# Side-chain swaps in an antibody Fv against an Amycolatopsis DUF2188 protein

The binder covers a patch of β-strands and their neighbouring loops on a DUF2188 domain-containing protein from Amycolatopsis. This surface mixes a few hydrophobic side chains with many charged ones. Every structure and outcome here comes from a structure prediction model, and no binding has been measured.

Target sequence: MAEGDVQTFYSERDGKWKNQVEGRKRASSTSDTKAEAQQAGRELAKNRGVTHVVRKKDGEIAETHDYS

Starting Fv: VH: EVQLVESGGGLVQPGGSLRLSCAASGFKISKFILDWVRQAPGKGLEWVADVEPLLNREIYNQRFKGRFTLSVDRSKNTLYLQMNSLRAEDTAVYYCARKQFSNGGKDYWGQGTLVTVSS VL: DIQMTQSPSSLSASVGDRVTITCKASQDIDEYLAWYQQKPGKAPKLLIYSADLLATGVPSRFSGSGSGTDFTLTISSLQPEDFATYYCQQTYDLSSTFGQGTKVEIK

Binder residues carry H: for the heavy chain or L: for the light chain, and target residues have no prefix. Numbering runs sequentially along each chain and follows no antibody scheme.

In the starting model, CDR-H1 lies along the target loop from D58 to I61. CDR-H2 covers V53 and I61 and forms salt bridges from H:E52 to R55 and from H:R57 to E22. In CDR-H3, H:F101 rests against Q7, F9 and R55. The light chain gathers around R13 and also reaches K25. A script picks the swaps, and each round is built on, and compared with, the best design so far.

## Round 1: H:Q100H + L:E31Y

The swaps are H:Q100H in CDR-H3 and L:E31Y in CDR-L1, and their joint predicted effect is positive. H:Q100 has no stable partner, whereas the histidine hydrogen-bonds to the backbone of K57 and leans on D58. L:Y31 lies against R13, as the glutamate does before it. Elsewhere, H:S102 gains a hydrogen bond to the Y10 backbone, L:L53 meets E12, and L:S50 loses its backbone hydrogen bond to R13.

The histidine may anchor the loop, and an aromatic ring can suit the flat end of an arginine, but the two contributions cannot be separated. Both swaps carry forward.

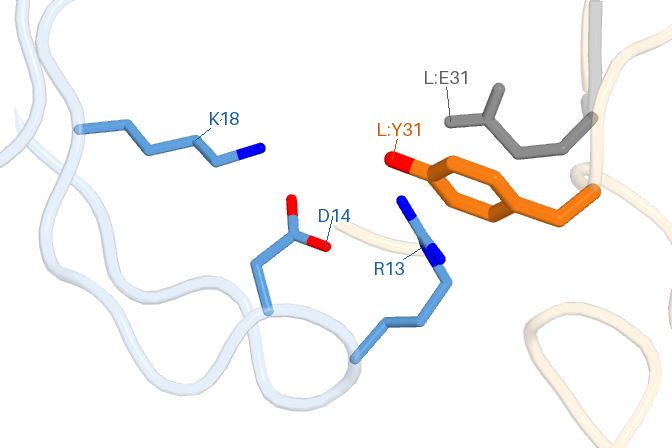
L:E31Y with R13, D14 and K18, showing the old side chain in gray, the new one in orange and target residues in blue. Each close-up shows one of several predicted models, with close polar atoms joined by dashes; some don't hold up in repeat predictions, and the text doesn't count them.

## Round 2: H:E52L

With H:E52L in CDR-H2, the design is less likely to bind, by the model. Leucine keeps the glutamate's contact with I61 but cannot form its salt bridge to R55. H:L55 also comes away from V53, and L:L53 from E12. Leaving R55 without its countercharge is the probable cost, and the glutamate stays.

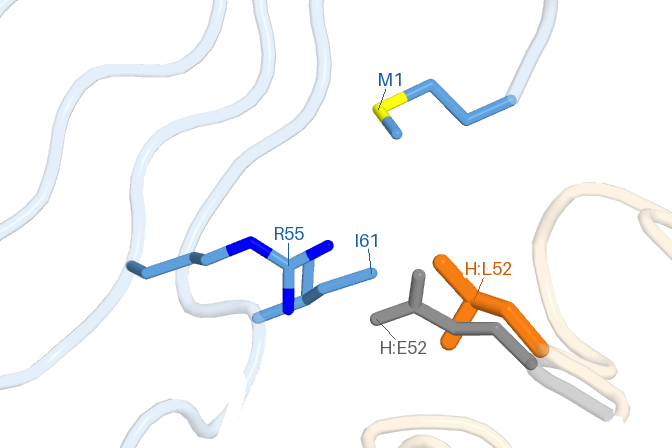
H:E52L with target residues M1, R55 and I61.

## Round 3: H:S102W

H:S102W in CDR-H3 has a strongly negative predicted effect. Serine touches F9 and hydrogen-bonds to the Y10 backbone. Tryptophan spreads over F9 and Q20 but gives up that bond, while L:S50 regains its backbone bond to R13. The wider contact does not pay, perhaps because so large a ring fits poorly where the loop runs close to the target strand. The swap is dropped.

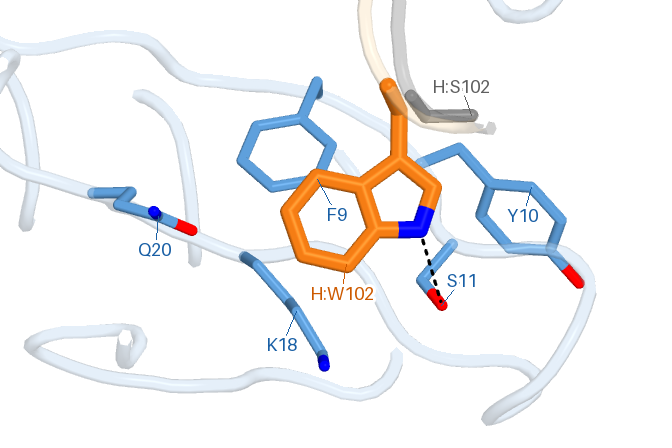
H:S102W with target residues F9, Y10, S11, K18 and Q20.

## Round 4: H:G105R

By the model, H:G105R in CDR-H3 makes the design more likely to bind. Glycine has no lasting contact with the target, while arginine reaches E12 and forms a salt bridge. H:N103 gains a hydrogen bond to E12 too, and H:S102 loses its bond to the Y10 backbone. Giving an acidic loop residue a long, positive partner seems to outweigh that loss. This becomes the best design so far.

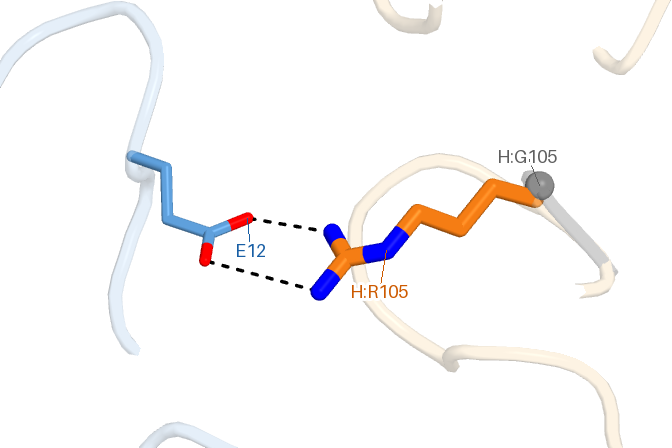
H:G105R with target residue E12.

## Round 5: H:R57K

For H:R57K in CDR-H2, the predicted effect is about neutral. In the best design so far, H:R57 rests on M1 and does not show its starting salt bridge to E22. Lysine touches M1 and makes that bridge, with no clear benefit. Either long, positive side chain appears to serve here, and arginine is retained.

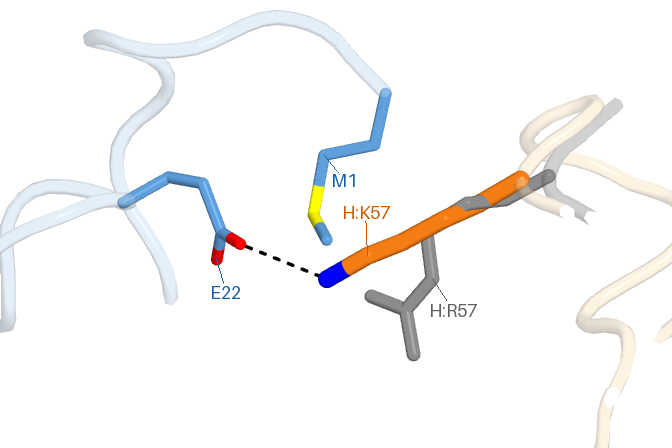
H:R57K with target residues M1 and E22.

## Round 6: H:R105L

H:R105L in CDR-H3 leaves the design far less likely to bind, by the model. Leucine finds no steady partner, so the salt bridge to E12 disappears, along with the hydrogen bond from H:N103 to E12. This suggests that the arginine is useful for its charge and reach, which hydrophobic bulk cannot replace. H:R105 stays.

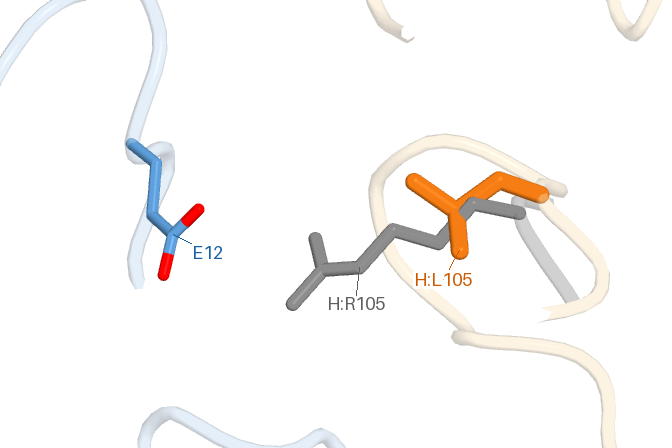
H:R105L with target residue E12.

## Round 7: H:L55W

The swap is H:L55W in CDR-H2, and the predicted effect is negative. Both side chains touch M1, V53 and I61, but the surroundings shift. H:K31 gains side contact with I61, and H:H100 and H:F101 meet G59. Meanwhile H:E52 leaves I61, H:N103 loses its bond to E12, and L:S50 no longer rests on R13. The larger ring may nudge the whole Fv into a poorer fit, and leucine is kept.

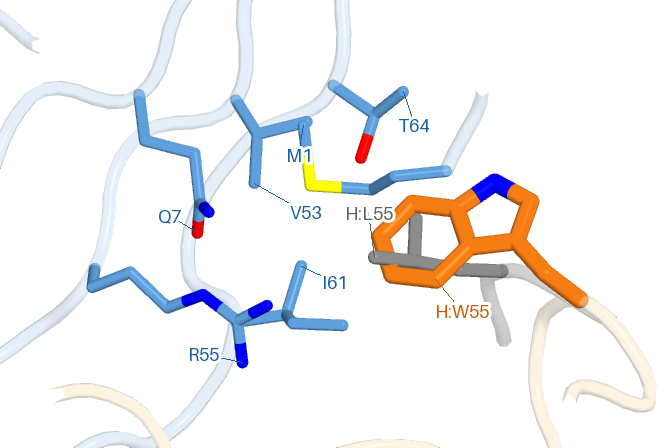
H:L55W with target residues M1, Q7, V53, R55, I61 and T64.

## Round 8: H:R105H + L:L53R

Together, H:R105H in CDR-H3 and L:L53R in CDR-L2 have a large negative predicted effect. Histidine, shorter and mostly uncharged, loses the salt bridge to E12. L:L53 lies against E12 and R13, whereas arginine there keeps only R13, bonding to its backbone but bringing positive charges close together. H:H100 also loses its bond to the K57 backbone.

Both the missing bridge and the repulsion could contribute, in shares this round cannot reveal. Neither swap carries forward.

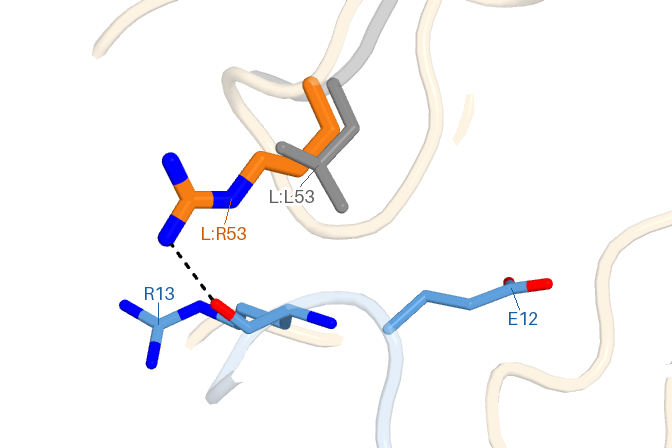
L:L53R with target residues E12 and R13.

## Round 9: H:R57E

With H:R57E in CDR-H2, the model rates the design far less likely to bind. Arginine rests on M1, but with glutamate the model cannot place the binder reliably, so there are no new contacts to interpret. Repulsion from nearby E22 would fit the tolerance for lysine, though this remains a guess. The swap is discarded.

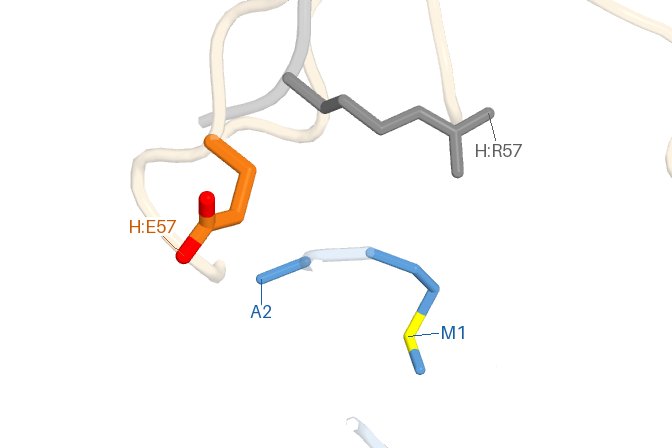
H:R57E with target residues M1 and A2.

## Round 10: H:H100Y + H:R105I

The CDR-H3 pair H:H100Y + H:R105I has a negative predicted effect. At this stage the histidine hydrogen-bonds to the backbones of K57 and D58. Tyrosine keeps the K57 bond, lies against E12, K57 and D58, and hydrogen-bonds to E12. Isoleucine makes no lasting contact, so the arginine's salt bridge is gone. E12 also loses its contacts with H:N103 and the framework residue L:Y49, while H:K31 gains a salt bridge to E60.

The new contacts apparently fail to make up for the disrupted network around E12, although the tyrosine is not tested alone. The best design so far is unchanged.

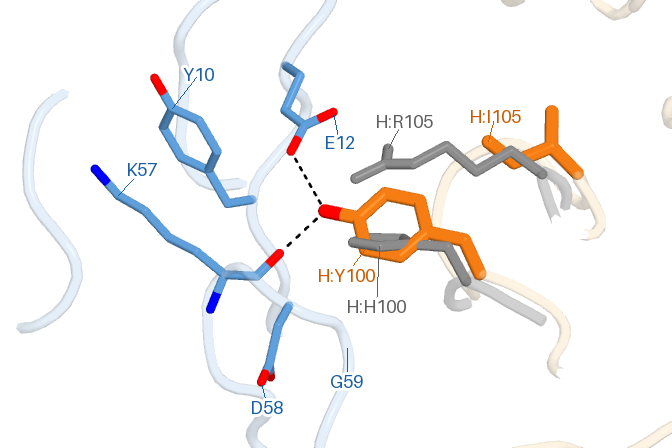
H:H100Y + H:R105I with target residues Y10, E12, K57, D58 and G59.

## Round 11: H:E52D

By the model, H:E52D in CDR-H2 makes binding much less likely. Glutamate bridges to R55 and touches I61, whereas aspartate only grazes R55. H:L55 loses contact with I61, and H:K31 settles against it. The charge is the same but the side chain is one carbon shorter, so this position appears to need reach as well as charge. H:E52 stays.

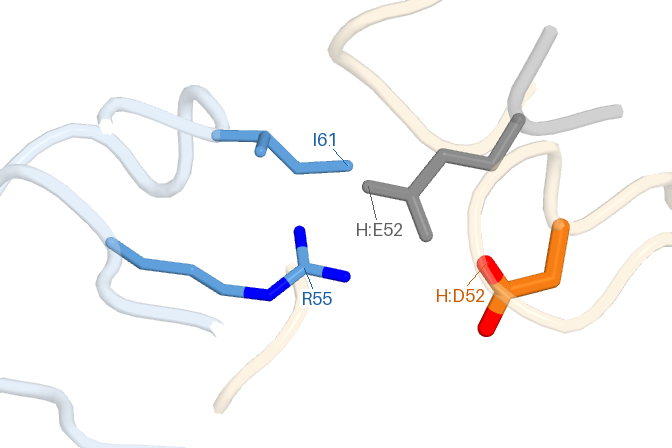
H:E52D with target residues R55 and I61.

## Round 12: H:R105N

For H:R105N in CDR-H3, the predicted effect is negative. Asparagine makes no stable contact, and E12 loses both the salt bridge and the hydrogen bond from H:N103. A short, neutral polar group seems unable to stand in for arginine, which is kept.

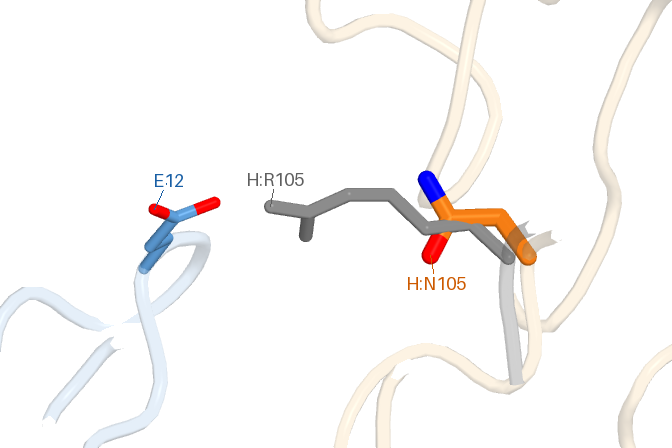
H:R105N with target residue E12.

## Round 13: H:L55I

H:L55I in CDR-H2 gives a design that is less likely to bind, by the model. Isoleucine still touches M1 and I61 and adds a backbone-to-backbone hydrogen bond with M1, but it loses V53. Branching nearer the backbone probably fills this hydrophobic patch less well. Taken with the tryptophan result, this points to a preference for leucine's shape, and H:L55 remains.

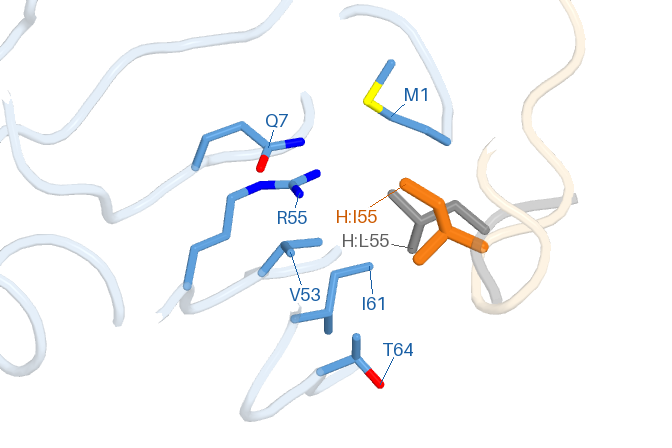
H:L55I with target residues M1, Q7, V53, R55, I61 and T64.

## Round 14: H:K31P

With H:K31P in CDR-H1, the design is about as likely to bind as before, by the model. Proline preserves the contact with E60 and the backbone-to-backbone hydrogen bond with I61, and it also rests against I61. The backbone may matter more here than the lysine's charge. The swap is not adopted.

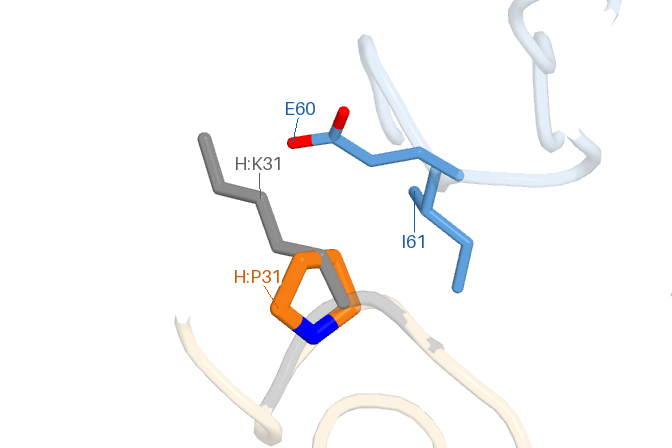
H:K31P with target residues E60 and I61.

## Round 15: H:N103D

The swap is H:N103D in CDR-H3, and the predicted effect is positive. Asparagine hydrogen-bonds to E12, whereas aspartate loses that bond and puts a negative charge near the glutamate. These contacts do not explain the gain. Aspartate might help organise the loop near H:R105, but that is speculation. The swap is kept.

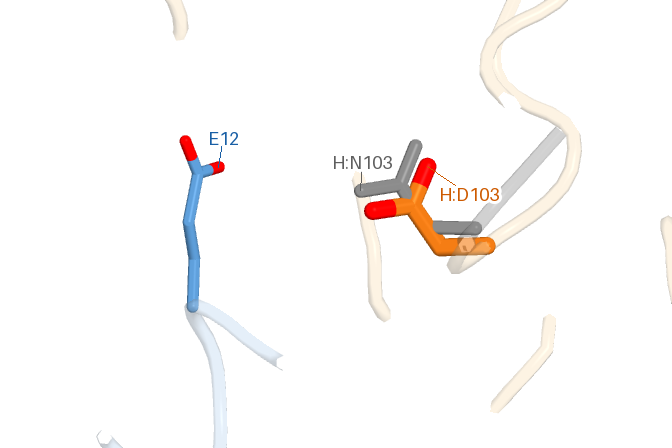
H:N103D with target residue E12.

## The final design

The overall best design carries H:Q100H + H:N103D + H:G105R + L:E31Y. By the model, it is far more likely to bind than the starting Fv, and its interface is predicted with confidence.

Final Fv: VH: EVQLVESGGGLVQPGGSLRLSCAASGFKISKFILDWVRQAPGKGLEWVADVEPLLNREIYNQRFKGRFTLSVDRSKNTLYLQMNSLRAEDTAVYYCARKHFSDGRKDYWGQGTLVTVSS VL: DIQMTQSPSSLSASVGDRVTITCKASQDIDYYLAWYQQKPGKAPKLLIYSADLLATGVPSRFSGSGSGTDFTLTISSLQPEDFATYYCQQTYDLSSTFGQGTKVEIK

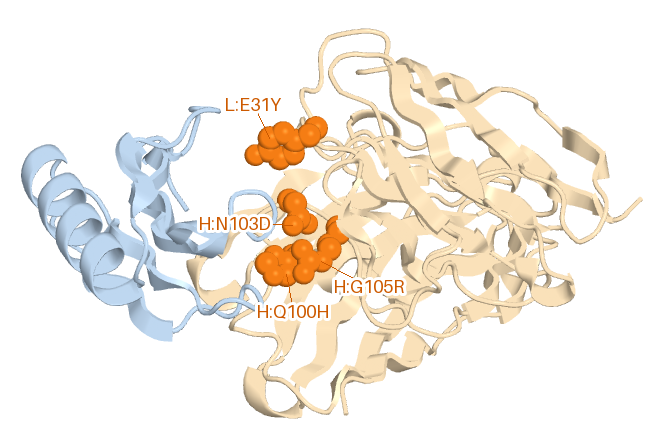
The whole final complex, with the target in pale blue, the binder in pale orange and the side chains that differ from the start as orange spheres.

## What this target wants from a binder

At the E12 and R13 loop, the predictions favor arginine at H:105, long and positive enough to bridge to E12. Glycine, leucine and asparagine all fare worse there. L:Y49 hydrogen-bonds to E12, L:D52 pairs with R13, and L:Y31, L:S50 and L:L53 surround that arginine. Extra positive charge beside R13 looks risky, though it is tried only in a pair of swaps. Aspartate is favored over asparagine at H:103 despite its closeness to E12.

Around V53, R55 and I61, the predictions favor a precise fit: glutamate at H:52 for charge and length, and leucine at H:55 for shape. H:57, near M1 and E22, accepts arginine or lysine.

Along the loop from K57 to I61, the favored design holds the target backbone through histidine at H:100 and the main chain of H:31, where lysine and proline do about equally well. H:F32 covers this loop and H:F101 covers the strands at Q7, F9 and R55, although neither is varied.

The predictions argue against shortening or neutralising the partners of E12 and R55, placing an acid at H:57, and putting tryptophan at H:55 or H:102. Even conservative swaps, such as glutamate to aspartate at H:52 or leucine to isoleucine at H:55, make binding less likely in the model.